The target was a type II toxin-antitoxin system toxin of the RelE/ParE family, from Bacteroidota, possibly a single domain of it: MKSGFNIIWSDEAKNNLLCIIDYFETNWNEKGLRNFFEKFEKTLQLISQNPQIFRLTNKRKNVRKCVFSKQTSIYYKFENNKVYLITLFDNRQNPKRLKILKVK

The starting binder was a 119-residue nanobody: QVQLVESGGGLVQPGGSLRLSCAASGFNIRVYYLYWVRQAPGKGPEWLSHMASYGDDRKYTDSVKGRFTISRDNAKNTLYLQMNSLKPDDTAVYYCVARLPFMPGEEYWGQGTQVTVSS

Predicted complex (target, then binder):
């Protein structure tokens, strides 16, 4: 149930998530943010338990792509019982706000 | 580096109140699920309360429900625990914990702050 690959977050993926959260909050869409996280948790659980489930998008770097929604894709690789989250691509996030959002 | 620092502990009489703070640095608490955990002498850790990284979802264990309130201030990057109607059984070291979405994931622990409830 909780066994599976450990999830390792890149700094890029953490920053992507912050920008996605900021998008929902800036647009006053708390229900959308909740729905995002509920689905996101389930998706990460699936990847942790079955990291080979999504297809390779880059064979040389062993990068896999999970199409999470029309707006969001999760890019990851796995080895040695670890899943490495590389990027959370979301066309709604605003990278320019990252400087404002980073911890003081 | 990532750091969590608890403060606000101390000695208080039964029935009293305390407000614990947990200041985070090196990361934005908006990305993390946030928890309060306590450990009394001779007992294992008790996970008291948590907030999801979204909205106002707040969860409490039965032993503190109605007496303790978890909250956060995103602008100050700080988590709080308001503790009312304190009892001797609440005596413990209190820790804040930050976890990225999904277990087993990354988690960070503060150093803890002592709360002592005694006459």

The site was mostly helical, with a strand contributing target I7, I8 and W9. Hydrophobic target residues such as L17, L18, F37, F40 and L44 lay among charged ones, including K14, D22, E25, E30, R34 and E41. The nanobody, numbered here sequentially along its chain, reached this surface with all three binding loops. CDR1 lay over target L17 and L18, CDR2 met L33, R34 and F37, and CDR3 spanned the stretch from W9 to L44 and Q45.

All structures and effects on binding described here were computed, and none was measured in an experiment. Each mutant was compared with the working design, meaning the best one found up to that point.

The first mutant, S53P in CDR2, was predicted to bind worse than the start. The serine had rested against target F37, whereas the proline made no lasting contact and the nanobody docked differently. Proline restricts the backbone, which may have reshaped the loop in this sequence. The edit was dropped.

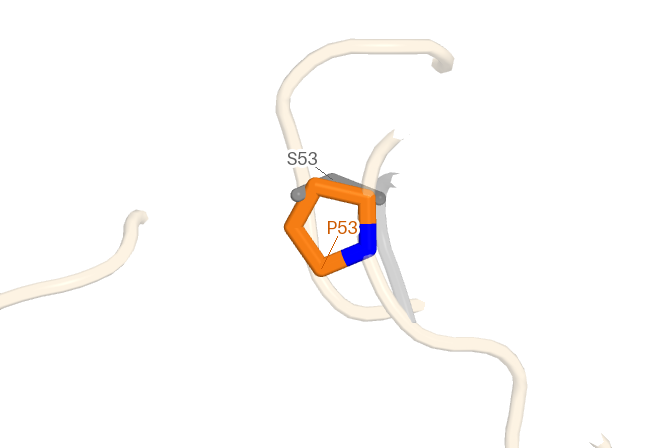
S53P, with the old binder laid onto the new pose and no target residue near enough to draw; close-ups show old side chains in gray, new ones in orange and target residues in blue. Each close-up shows one of several predicted models, with close polar atoms joined by dashes; the description keeps to bonds found in a majority of the models.

With P101L in CDR3, predicted affinity fell. The proline had nestled against target W9, L17, F37 and F40. Leucine kept the two phenylalanines but traded W9 and L17 for E41 and L44. Binder M103 picked up target L44 and Q45, while binder F102 lost I7 and L44 and binder Y33 lost F37. Both proline and leucine are hydrophobic, so the compact ring's shape and stiffness probably mattered.

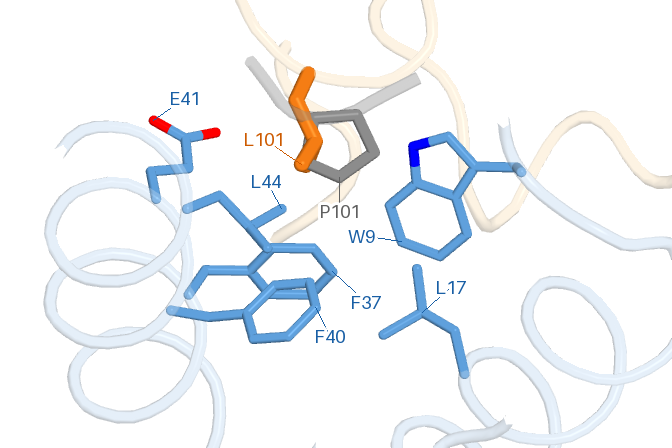
P101L among target W9, L17, F37, F40, E41 and L44.

The mutant carrying G26W, F27S, R30K and D57E was far less likely to bind, by the model, and had no reliable docking. Binder G26 and F27 had only grazed target V103, but R30 had formed salt bridges with target D22 and E25, and D57 with target R34. Both charges were preserved, so altered reach might have hurt, as might the remodelled start of CDR1.

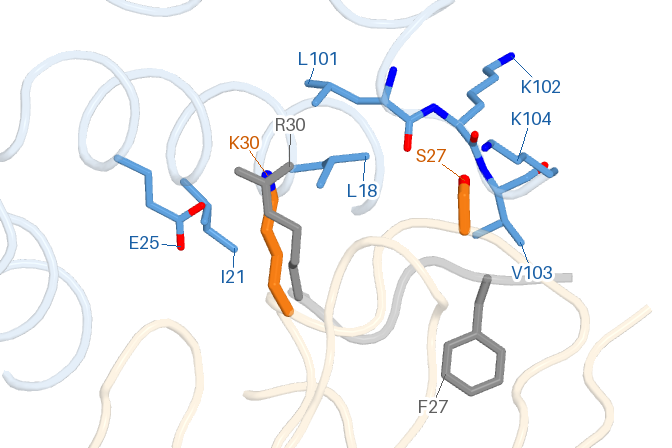
R30K and F27S laid onto the earlier pose, near target L18, I21, E25 and residues 101 to 104.

Combining S53P, R58T and F102P gave a mutant that was predicted to bind better, and it became the working design. In CDR3, P102 kept the phenylalanine's contacts with target I7, L44 and Q45, giving up S48. Its neighbours gained hydrogen bonds through their backbones, P101 to target W9 and M103 to target E41 and Q45. Binder Y33 let go of E41, and P101 of L17.

This time P53 touched target F37, while position 58 stayed off the interface. A second proline may have held CDR3 in a shape suited to those hydrogen bonds, though no edit could be credited alone. Since S53P had hurt by itself, its partners evidently changed or outweighed its effect.

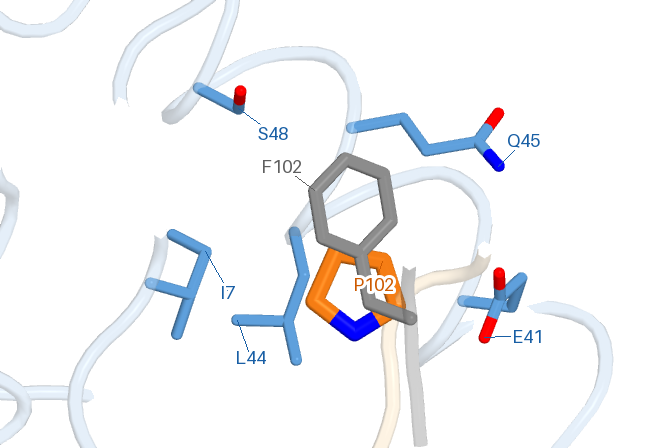
F102P beside target I7, E41, L44, Q45 and S48.

N28T, V31Y and Y54W together were far inferior by the score, and the pose changed. Binder N28 had lain against target L18, and V31 against L17, L18 and I21. Now T28 and Y31 both hydrogen-bonded to target E25, with the tyrosine also reaching E30 and L33. W54 kept its predecessor's contacts and added E30. The larger rings may have pushed CDR1 off its hydrophobic patch, a loss the new polar contacts apparently did not repay.

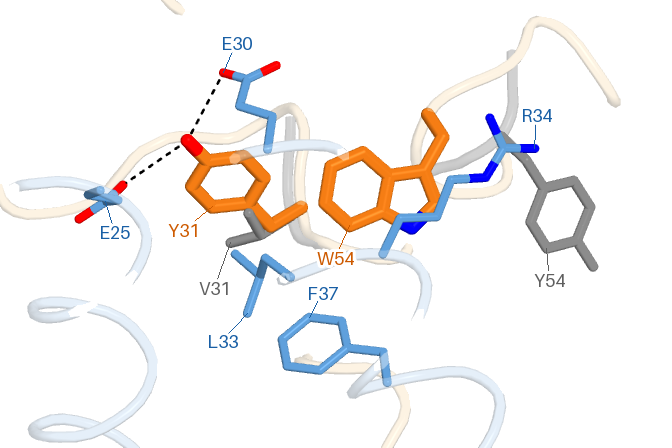
V31Y and Y54W, with the old binder laid onto the new pose, near target E25, E30, L33, R34 and F37.

Predicted affinity dropped sharply with P53E, and the model could not place the nanobody with confidence. The proline had sat on target F37. Glutamate put a negative charge where a nonpolar ring had been, and burying it against a phenyl group would likely be costly.

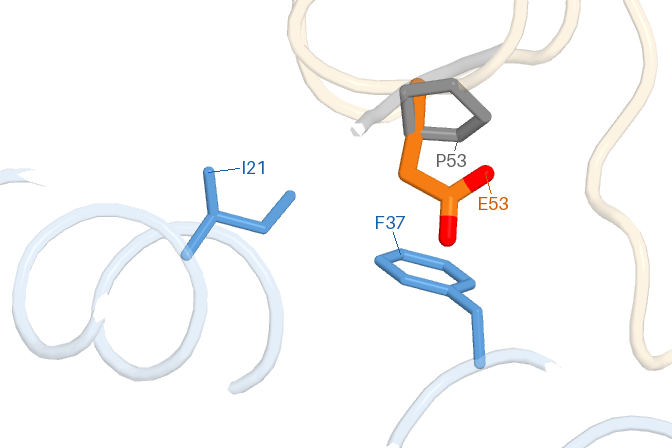
P53E laid onto the earlier pose, near target I21 and F37.

Y108F, at the end of CDR3, was predicted to bind worse. The tyrosine had only brushed target K14, and the phenylalanine had no stable contact. Elsewhere, binder N28 lost target L18, P102 lost I7, and P101 lost its hydrogen bond to W9. The local contacts did not explain why removing one hydroxyl reached so far.

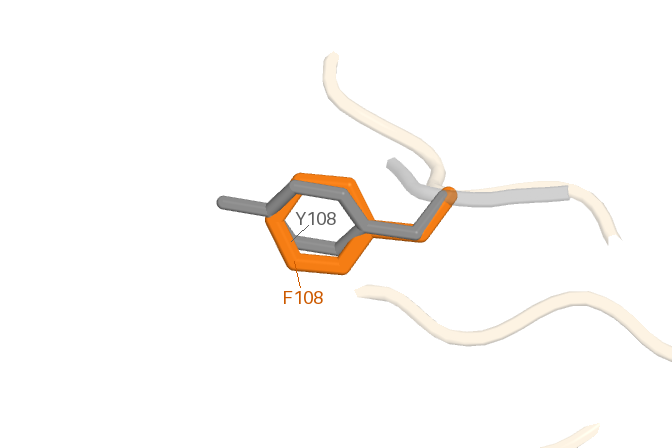
Y108F, with the old binder laid onto the new pose and no target residue close enough to show.

A mutant with N28Q, Y54K, E106D and Y108Q was much less likely to bind, by the model, which found no convincing complex. Binder N28 had touched target L18, while E106 and Y108 had been marginal. Y54K was a plausible culprit, since it removed a ring lying across target L33, R34 and F37 and brought a positive charge near that arginine.

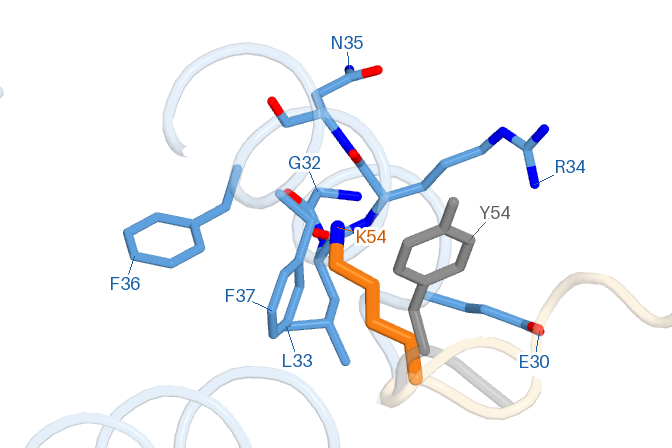
Y54K laid onto the earlier pose, near target E30, L33, R34 and F37.

For Y54F, P101F and E106D, predicted affinity fell steeply and the pose shifted. F54 kept the tyrosine's contacts and added target E30, and D106 formed a salt bridge with target K14. F101 touched target W9, F37, F40 and E41, but the backbone hydrogen bond to W9 was gone. In CDR1, N28 and R30 left target L18, and R30 lost its bridge to D22 while gaining one to E30. Bulk at position 101 may have levered the nanobody out of place.

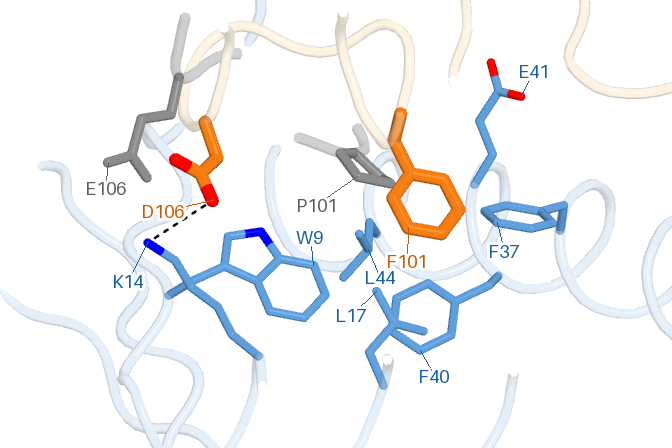
P101F and E106D with target W9, K14, L17, F37, F40, E41 and L44.

The set R30L, Y33R, P53F and L100G was predicted to bind far worse and yielded no dependable pose. Leucine could not replace binder R30's salt bridges to target D22 and E25, and glycine removed the side chain that had met target W9. The other two edits brought a charge and a larger ring near target F37. Any of these could have contributed.

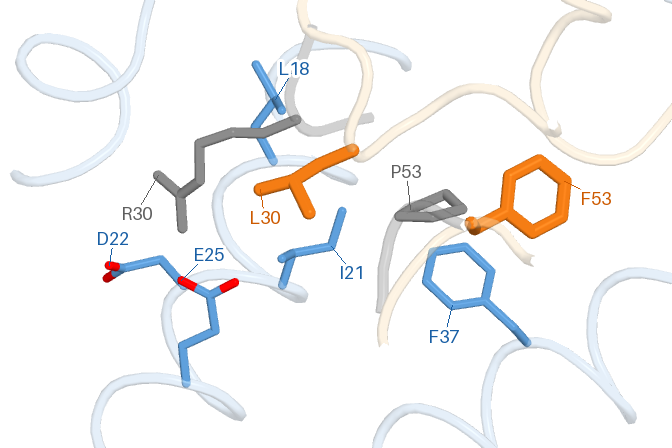
R30L and P53F with target L18, I21, D22, E25 and F37.

Y54F, P101Y and P102F made a mutant that was greatly inferior by the score, with its docking left uncertain. Binder Y54 had covered target L33, R34 and F37, and the two prolines had fitted against W9, F40, I7, L44 and Q45. Replacing both with aromatic rings probably loosened and crowded the CDR3 tip, although the starting design had accommodated F102.

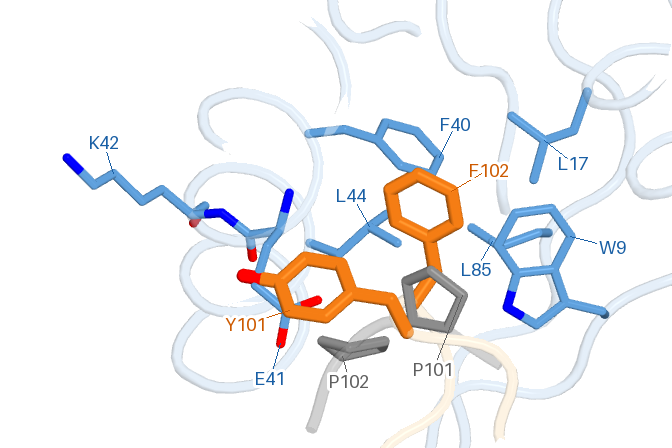
P102F and P101Y laid onto the earlier pose, near target W9, L17, F40, E41 and L44.

With D56N, P101R, M103N and E106L, the nanobody was far less likely to bind, by the model, and no trustworthy pose emerged. Binder D56 had been near target E30, M103 had bonded through its backbone to E41 and Q45, and E106 had skimmed the target's strand. P101R looked the most disruptive, placing a long, charged side chain by target W9 and F40, but it was not tested alone.

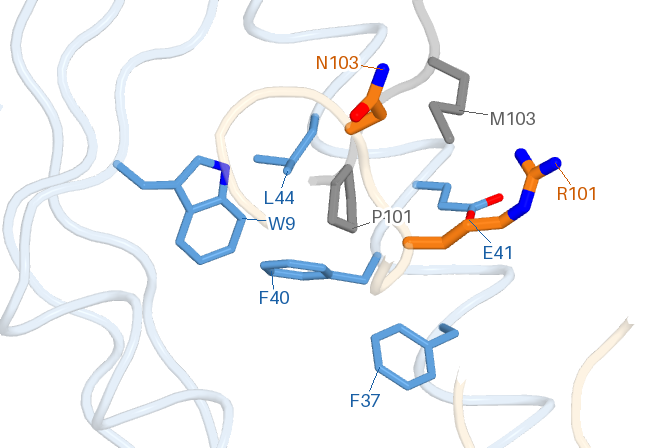
P101R and M103N with target W9, F37, F40, E41 and L44.

Predicted affinity rose with D56Y in CDR2, and this mutant became the working design. The aspartate had put one negative charge close to another, target E30. The neutral tyrosine touched E30 only lightly, and over in CDR1, binder F27 gained contacts with target K14 and N15. Relief of repulsion was a likely reason. D56N had also removed the charge, but its companion edits could have masked any benefit.

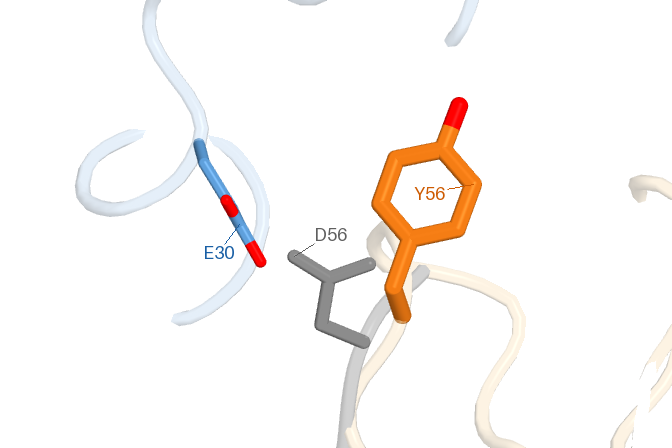
D56Y next to target E30.

The mutant with G26V, V31I, A52P and Y54F was superior by the score, and all four edits were carried forward. Binder V31 had been touching target L17 and L18, and isoleucine, one carbon larger, reached K14 and I21 as well. F54 held target L33, R34 and F37 just as tyrosine had, suggesting that the hydroxyl was dispensable and that the earlier Y54F mutants had suffered from their other edits. V26 and P52 made no sustained target contact, and binder E106 lost a hydrogen bond to the backbone of target W9. Fuller packing at position 31 may have driven the gain, though loop shape could also have contributed.

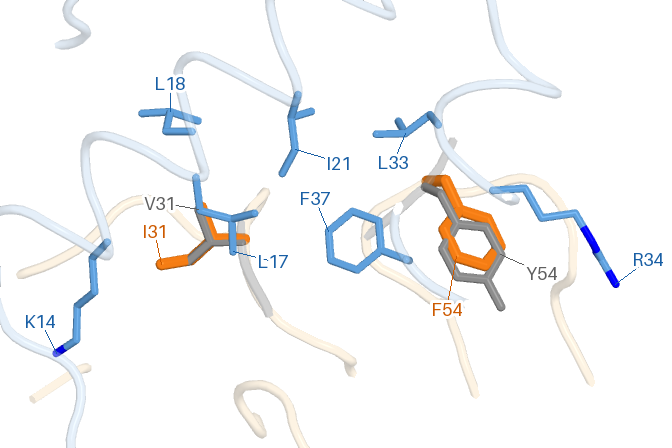
V31I and Y54F against target K14, L17, L18, I21, L33, R34 and F37.

G105D in CDR3 lowered predicted affinity and was not kept. The glycine had made no regular contact, while the aspartate touched target N6 and hydrogen-bonded to the backbone of target I7. However, binder F27 lost its packing against target K14, and M103 lost its packing against E41. The loop may have needed glycine's backbone freedom more than an extra bond.

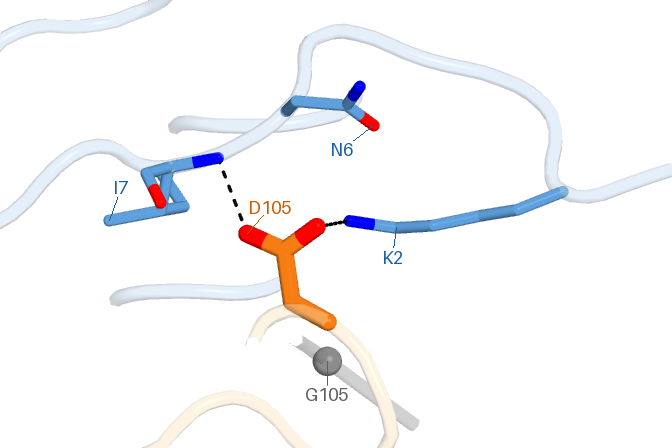
G105D near target K2, N6 and I7.

Together, F27Y, R30F and D57E were predicted to bind much worse, leaving no credible placement. Binder F27 had rested on target D11 and K14, and D57 had paired with target R34. Phenylalanine at position 30 could not form the salt bridges to target D22 and E25, a likely cost, though the other edits may have added to it.

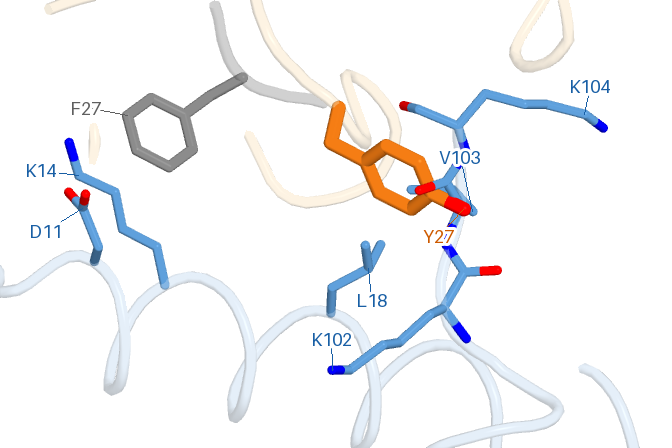
F27Y laid onto the earlier pose, near target D11, K14, L18 and residues 102 to 104.

The best design overall carried G26V, V31I, A52P, S53P, Y54F, D56Y, R58T and F102P. It was predicted to bind far better than the start, and its interface was modelled with confidence: QVQLVESGGGLVQPGGSLRLSCAASVFNIRIYYLYWVRQAPGKGPEWLSHMPPFGYDTKYTDSVKGRFTISRDNAKNTLYLQMNSLKPDDTAVYYCVARLPPMPGEEYWGQGTQVTVSS

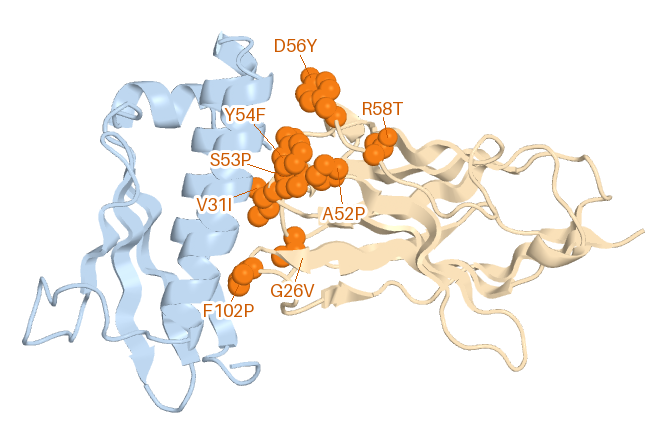
The final complex, with the target in pale blue, the binder in pale orange and side chains that differ from the start as orange spheres.

Against this target, the predictions favored compact hydrophobic residues at the centre of the interface. In CDR3, that meant binder L100 against target W9 and K14, P101 against W9, F37 and F40, and P102 against I7, L44 and Q45, with the backbones of 101 and 103 supplying hydrogen bonds. In CDR1, it meant a mid-sized aliphatic residue at 31 for target L17, L18 and I21, supported by F27 on D11 and K14 and by N28 on L18. In CDR2, P53 on target F37 worked in the right sequence context, next to a phenyl ring at 54 covering L33, R34 and F37.

Around that centre, the predictions favored matched charges: binder R30 for target D22 and E25, binder D57 for target R34, and a neutral tyrosine at 56 beside target E30. Every mutant that altered R30 or D57 scored far worse, though neither was changed alone. The predictions argued against larger residues at 101, a charge at 53, an acid at 56, and the edits G105D and Y108F. New contacts tended not to pay when they displaced the packing already in place.